Editing a minibinder against a Leeia GAF domain protein

A histidine is the only ring-bearing residue at this site on the GAF domain-containing protein from Leeia. It belongs to a helix near the end of the target chain, and the rest of the site comes mostly from that helix and the chain's opening stretch. All structures and binding effects described here are predictions, and none has been measured.

The target sequence: MSKELVFNALGQLLQDQVGFRLFTITRVVPGTQEVERIYTTDPATYPVTGRKPILPDAWTEQVLIQRQPFLARQAADFKPYFPDHDKLVQMGLGCVINYPVSNEQGELLGTINLLDAPGQYQDDTVARCAALQSEVRQAFAHFNTAHP

The starting binder, 94 residues long: SAEAQSQVRLVLDLFERPMEANMRMDLTPEQKARIARRFRRIARQAFRELAPYMTPGQYRRLMRIAREFMRFLEGGDGEGVEAMLASDDDDDDD

Co-folded model of the target and the binder:
Amino acid sequence: MSKELVFNALGQLLQDQVGFRLFTITRVVPGTQEVERIYTTDPATYPVTGRKPILPDAWTEQVLIQRQPFLARQAADFKPYFPDHDKLVQMGLGCVINYPVSNEQGELLGTINLLDAPGQYQDDTVARCAALQSEVRQAFAHFNTAHP
Amino acid sequence: SAEAQSQVRLVLDLFERPMEANMRMDLTPEQKARIARRFRRIARQAFRELAPYMTPGQYRRLMRIAREFMRFLEGGDGEGVEAMLASDDDDDDD
Repeated sequence: MSKELVFNALGQLLQDQVGFRLFTITRVVPGTQEVERIYTTDPATYPVTGRKPILPDAWTEQVLIQRQPFLARQAADFKPYFPDHDKLVQMGLGCVINYPVSNEQGELLGTINLLDAPGQYQDDTVARCAALQSEVRQAFAHFNTAHP
Repeated sequence: SAEAQSQVRLVLDLFERPMEANMRMDLTPEQKARIARRFRRIARQAFRELAPYMTPGQYRRLMRIAREFMRFLEGGDGEGVEAMLASDDDDDDD
């Protein structure tokens, strides 16, 4: 069975409840201080990746340490943090939500990452992501059980 | 197997979640069409890979979910959903 079936179903839920042109999932590799992209709706442009170290900056402090979602309403908001910002703009993307995911013990599992055209995401969009935390957590747990 | 059943249950739960009274009502027809194309592709994959492990009740649950999704997104009565799910046609936007 394909390893992405659960994430495909999660993506359908997020498409209906939140909306996106690009959806990716980054996990914290269990037992490490590394992250990897484990799911993407655009593998040609943003393929799943190998492991990268978590490097401290204002974004990692907000999202990965403080567990606060990052919201960019326009490209100017994510430009200071995303080296690929020009590519995102060229693709017609101009807003971003990076939503941290923790297990019930408070351990960071990773992020879901949603991108859309400029202006599509607001504070209520972030609230819609928050309402789906149980479903997102179950999908992460399913993946991590199969990929320790 | 227990692993296959766990995956069936979780996929069906995720598919069914929007049909609870929380489906977005502000979608344009173009957004609905895009979502419907993606759902058809994703649901066909799930059907191909998970149907052998579904109980008759889970199979009926998937058919109900798909019918409701297509009815909401495209209108009509949702007829022909089983044939749509069994189709090998993956000509959606990917």

The binder meets the target mainly through its first two helices. Each trial edits the best binder so far, called the template, and is compared with it. Edits carry forward only when a trial becomes the new template.

What do L14→Q and M23→I do? In the binder's first helix, L14 rests against target A9, L10 and E135, while M23 grazes target D16 and Q17. The pair comes out far behind in the prediction. Q14 still lies against target A9 and L10 and adds backbone hydrogen bonds, and I23 stays peripheral. The likely cost is putting a polar amide on a greasy patch, though the edits are not tested apart.

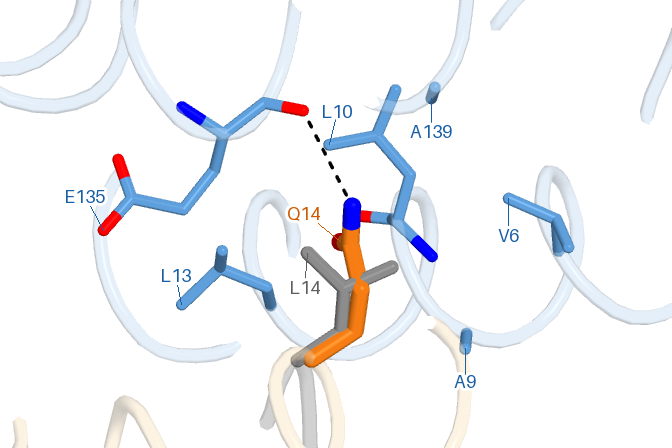
L14→Q, with the old side chain gray, the new one orange and target residues, including A9, L10 and E135, blue. Only one of the repeated predictions is pictured each time, with dashes for its possible hydrogen bonds; some don't hold up in repeat predictions, and the text doesn't count them.

How do L14→A, F15→L and E49→D fare? Binder L14 and F15 share target A9, and E49, in the second helix, hydrogen-bonds to target S2. The set is predicted to be very harmful. No reliable bound arrangement emerges, so there are no new contacts to read. Shrinking two neighboring hydrophobic side chains plausibly hollows out the interface.

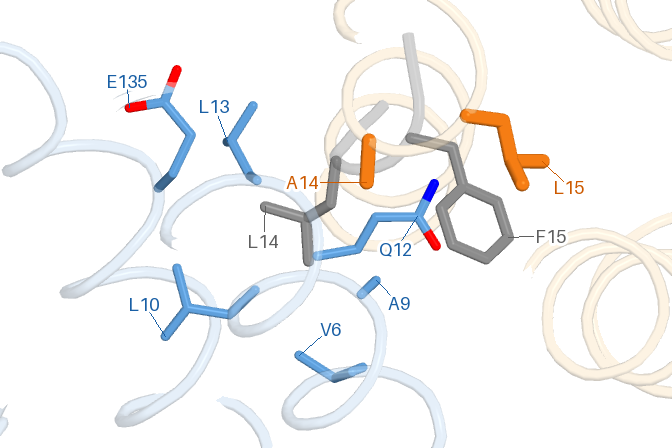
L14→A and F15→L near target A9, L10 and L13.

What follows from Q7→L, V11→I and R24→E? Binder Q7 touches target M1 and H142, V11 touches target V6, and R24 reaches target D16, Q17 and the backbone of V18. The edits are expected to reduce affinity greatly. L7 and I11 add hydrophobic contacts, but E24 loses its hold, and binder R38 and E49 each give up a hydrogen bond. Repulsion between E24 and target D16 could be responsible, as could crowding around target V6.

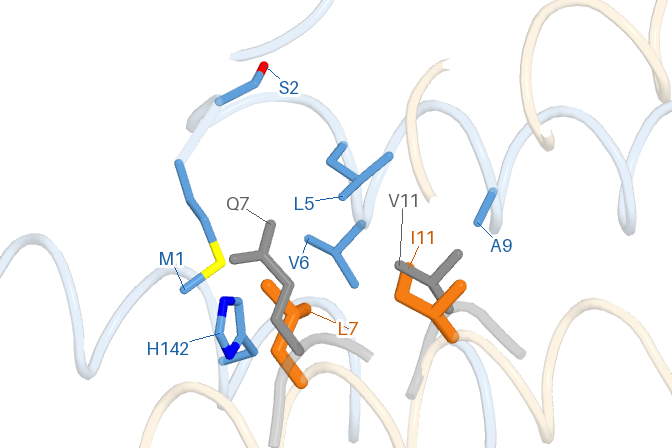
Q7→L and V11→I near target M1, L5, V6 and H142.

What about L10→A with F39→W? Binder L10 sits among target V6, Q138 and H142, and F39 leans on target Q12. This design falls far behind in the prediction, and the complex cannot be modelled with confidence. Alanine may leave a cavity between the target helices, or tryptophan may be too bulky.

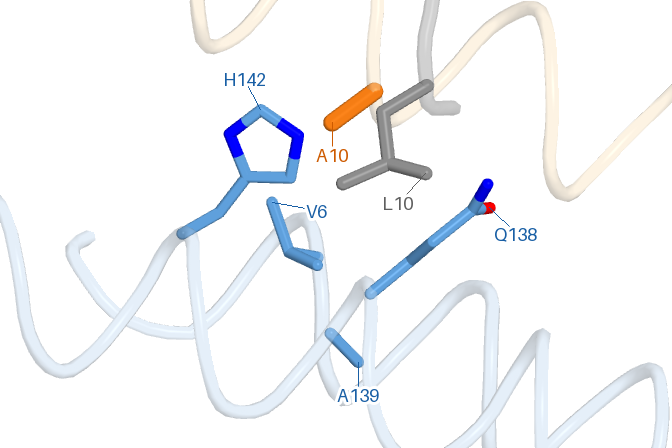
L10→A near target V6, Q138 and H142.

How does the binder respond to Q7→T and I42→V? Its Q7 lies against target M1 and H142, and its I42 against target N8. The pair is predicted to be helpful and becomes the template. T7 keeps both neighbors and adds a hydrogen bond to target H142, while V42 stays on target N8. Binder I35 also meets target D16, and the backbone of binder F39 bonds to target Q12. Smaller side chains may let the helices settle closer, but neither edit can claim the gain alone.

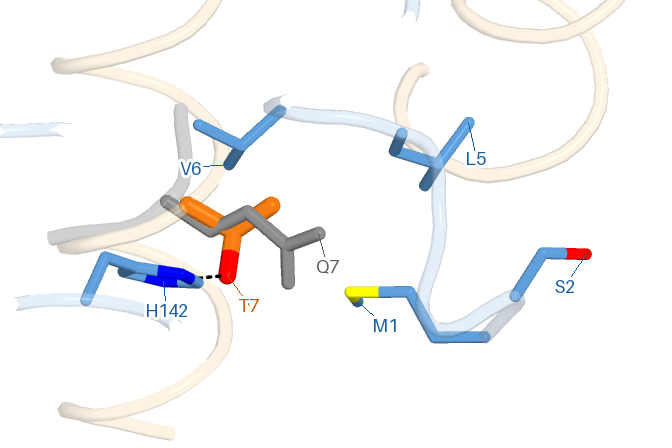
Q7→T near target M1 and H142.

Where do M23→S, E49→D and Y53→L lead? Binder M23 is marginal, E49 bonds to target S2, and Y53 covers target M1. They are predicted to be harmless, without any gain. S23 remains marginal, D49 retains the bond to the backbone of target S2, and L53 only brushes target M1. This edge seems tolerant, which points toward positions 14 and 15 as the trouble when E49→D was tried earlier.

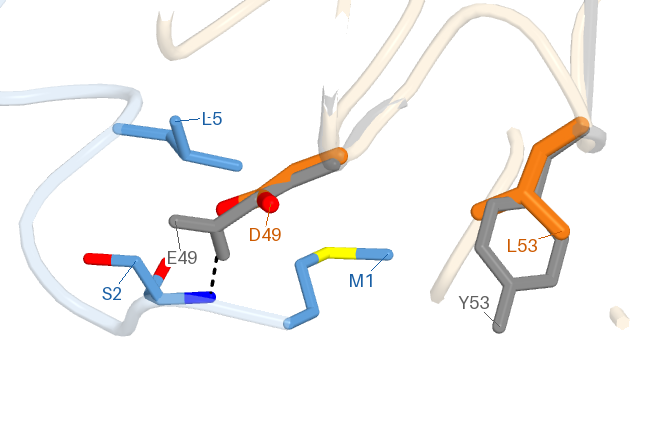
E49→D and Y53→L near target M1, S2 and L5.

What is the effect of T7→E, F39→L and F69→K? Binder T7 bonds to target H142, F39 contacts target Q12, and F69, in the third helix, touches target Q12 and D16. The trio is expected to reduce affinity. E7 touches target H142 without the hydrogen bond, and neither L39 nor K69 keeps a steady contact. Removing both rings may leave the surface around target Q12 poorly covered.

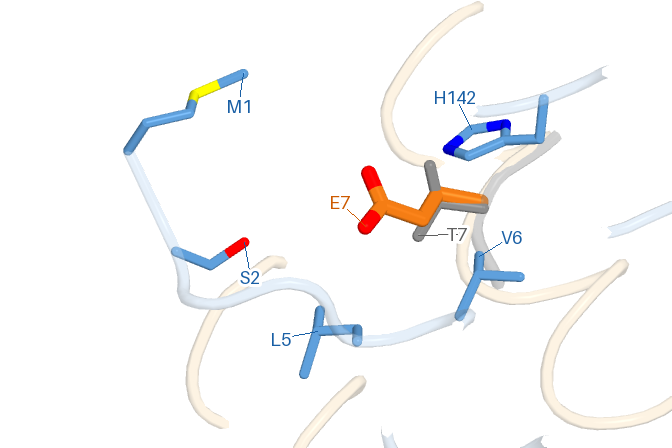
T7→E near target L5, V6 and H142.

What happens with S6→A and A21→L? These first-helix binder residues skim target H142 and Q17, respectively. Predicted affinity is essentially unchanged. A6 drifts out of contact, while L21 settles against target Q17. That added contact apparently brings little here, unless the other edit offsets it.

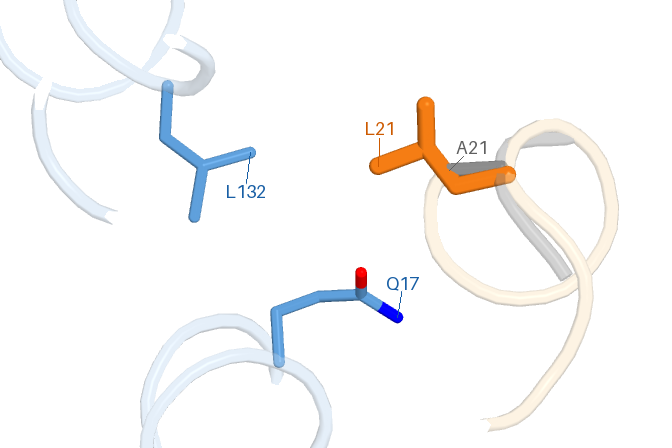
A21→L near target Q17 and L132.

What comes of Q31→E and A51→L? In the binder's second helix, Q31 just reaches target Q120, and A51 has no lasting target contact. The design comes out level in the prediction. Neither replacement engages the target any further, so both positions probably lie too far out to matter much.

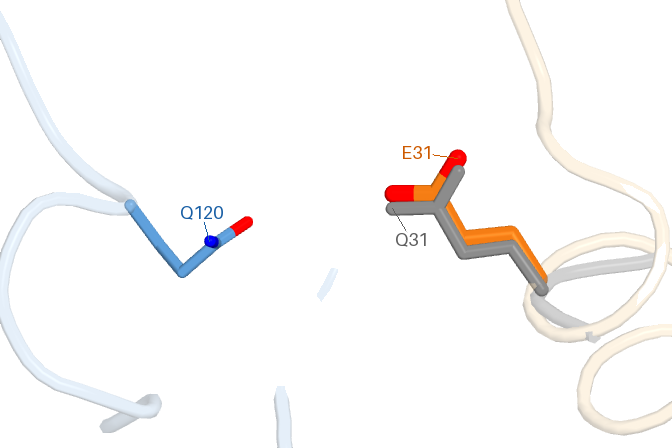
Q31→E near target Q120.

How do L10→K, R38→H and E49→H compare with the template? Binder L10 lies between target V6 and H142, R38 bonds to target N8, Q12 and Y39, and E49 bonds to target S2. They are predicted to be harmful. K10 bonds to target Q138 but leaves target H142, H38 keeps only the bond to target Q12, and H49 no longer bonds to target S2. A charge in the leucine's hydrophobic seat is a plausible cost, mixed here with the lost hydrogen bonds.

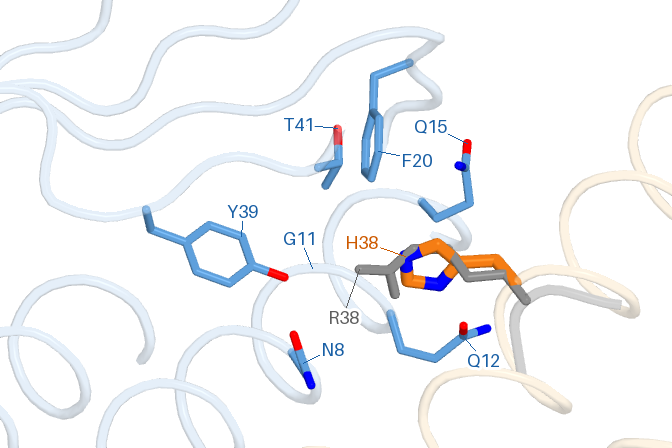
R38→H near target N8, G11, Q12 and Y39.

What do P18→T, A21→L and F47→H bring? Binder P18 touches target L13 and D16, A21 is at the fringe of target Q17, and F47 makes no steady target contact. The set comes out ahead in the prediction and becomes the template. T18 meets target Q12, L21 meets target Q17, and H47 stays off the interface. Target D16 gains a hydrogen bond from binder N22 and a salt bridge from binder R38. Proline lacks the amide hydrogen a helix needs, so replacing it may let the first helix seat better. That fits the earlier lack of gain with A21→L, although no trial isolates P18→T.

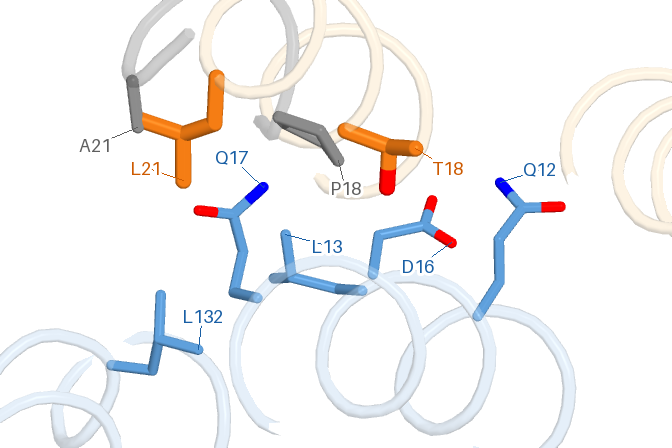
P18→T and A21→L near target Q12, L13, D16 and Q17.

What changes with R17→K, Q45→V and A46→V? Binder R17 forms a salt bridge with target E135, Q45 bonds to target S2 and N8, and A46 grazes target L5. The edits are predicted to be harmless. K17 preserves the salt bridge, and both valines only skim target L5. Either positive side chain seems to serve at 17, and the glutamine's bonds appear dispensable.

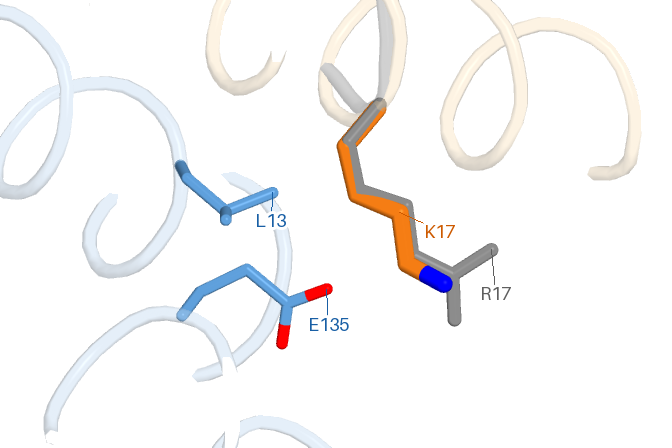
R17→K near target L13 and E135.

How does N22→H with L50→F turn out? Binder N22 bonds to target D16, and L50 rests on target M1 and L5. The pair lands behind in the prediction. Both replacements keep those partners, so their own contacts do not explain the drop. Binder T7 and E49 lose target M1, and binder R17 loses target L13, hinting that the bulkier rings shift the fit.

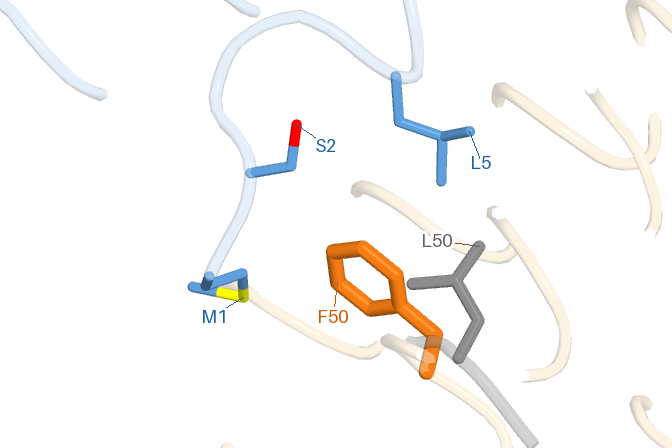
L50→F near target M1 and L5.

What results from T18→N and I35→R? Binder T18 lies on target Q12, and I35 on target D16. No real change in affinity is expected. N18 hydrogen-bonds to target D16, and R35 adds a salt bridge to it. That aspartate already has partners, and further polar bonds may only repay the cost of displacing water.

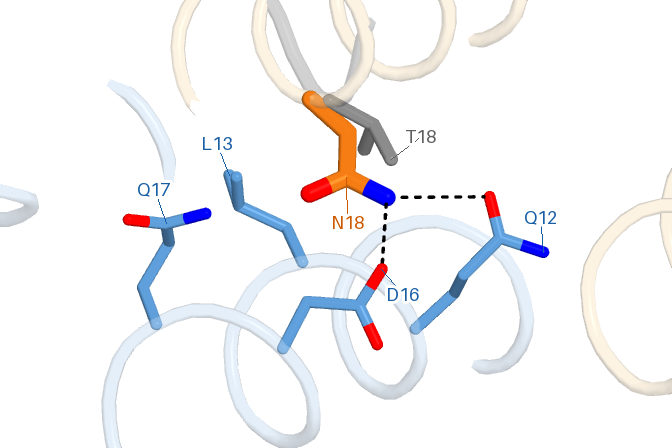
T18→N near target Q12, L13 and D16.

How about E3→Q and R38→K? Binder E3 hovers near target H142, T145 and A146, while R38 touches target Q12 and Q15 and pairs with target D16. The prediction is about even with the template. Q3 bonds to target H142, and K38 keeps target Q12 but loses the salt bridge. Either the bridge is worth little or the two changes cancel.

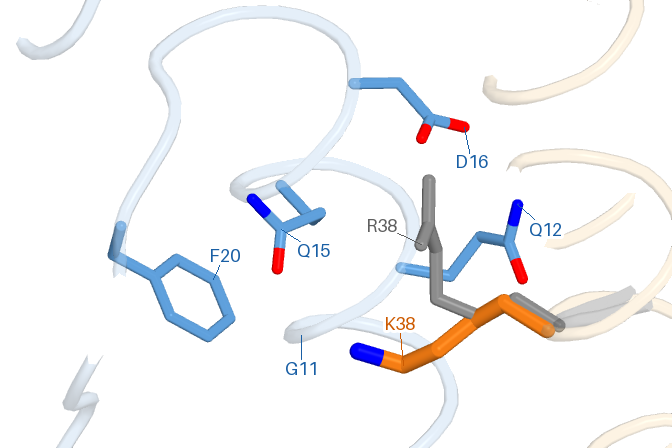
R38→K near target Q12, Q15 and D16.

What do T7→E and N22→A do together? Binder T7 bonds to target H142, and N22 to target D16. The pair is predicted to be harmless. E7 lies against target V6 and H142, A22 just reaches target Q17, and both hydrogen bonds disappear. Neither bond seems essential, which casts suspicion on F39→L and F69→K in the earlier trial with T7→E.

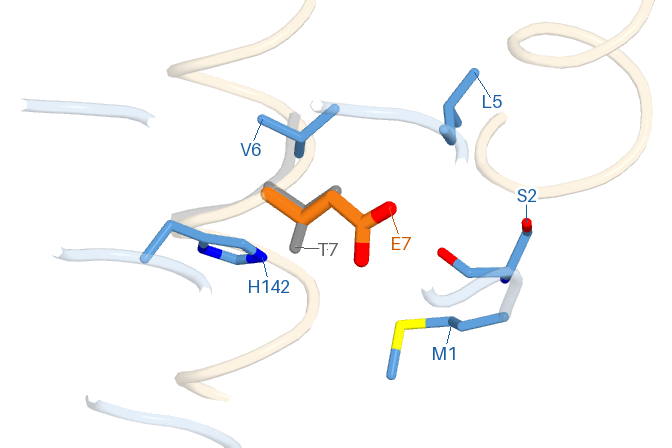
T7→E near target V6 and H142.

Where do L21→R, N22→A and F39→Y leave the design? Binder L21, N22 and F39 contact target Q17, D16 and Q12, respectively. It finishes level in the prediction. R21 stretches across target L13 and Q17 to bond with the backbone of target A131, while A22 and Y39 make only glancing contact. This rim appears to accept quite different side chains.

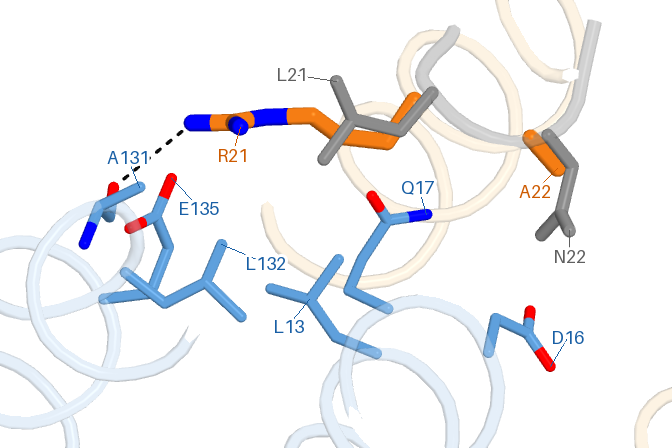
L21→R and N22→A near target L13, D16, Q17 and A131.

What is the result of E3→Y, T18→N and F39→Y? Binder E3 skims the target's end near H142, and T18 and F39 both touch target Q12. Affinity is expected to stay about the same. Y3 lies on target H142 and A146, N18 bonds to target D16, and Y39 loosens its contact with target Q12. The new contacts are probably too exposed to add much.

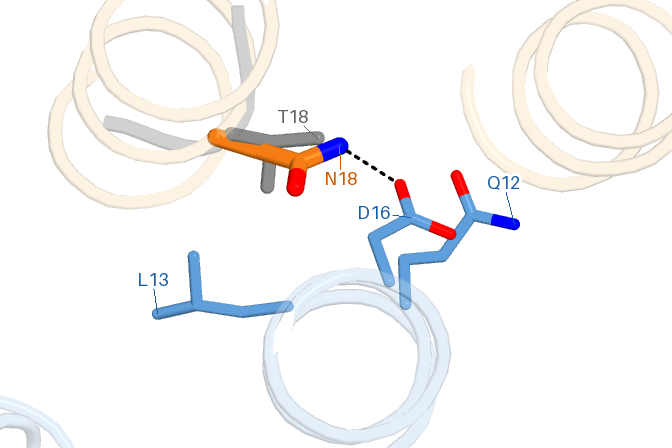
T18→N near target Q12, L13 and D16.

The best design overall carries Q7→T, P18→T, A21→L, I42→V and F47→H. It comes out far ahead of the starting binder in the prediction, with a confidently modelled interface.

Its sequence: SAEAQSTVRLVLDLFERTMELNMRMDLTPEQKARIARRFRRVARQAHRELAPYMTPGQYRRLMRIAREFMRFLEGGDGEGVEAMLASDDDDDDD

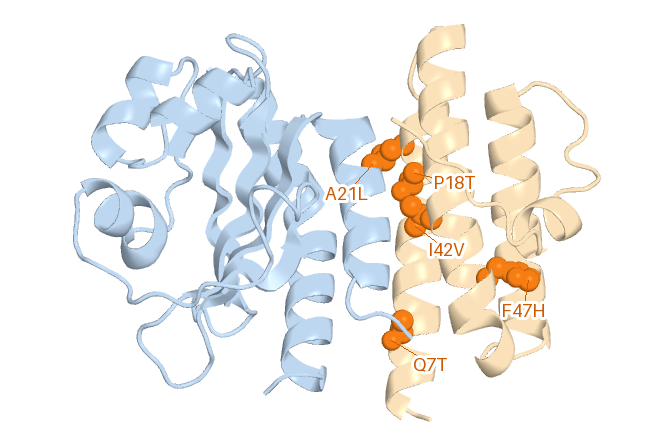
The whole final complex, with the target pale blue, the binder pale orange and the side chains that differ from the start as orange spheres.

The predictions favor a hydrophobic stripe on the binder's first helix: leucines at 10 and 14, with V11 and F15 alongside, covering target V6, A9 and L10. Beside it they favor a positive side chain at binder 17 facing target E135, and threonine or asparagine rather than proline at 18. Threonine at binder 7 and valine at 42 do well together. On the second helix, the preferred designs keep an aromatic ring at 39 near target Q12, arginine or lysine at 38, an acid at 49 near target S2, and leucine at 50 over target M1 and L5.

The predictions argue against small or polar replacements for the central leucines, removing the rings at binder 39 and 69 together, and perhaps an acid at 24 or extra bulk at 11 and 50. Because edits come in groups, these assignments remain inferences. Extra contacts around the rim, including more bonds to target D16, bring no predicted gain by themselves.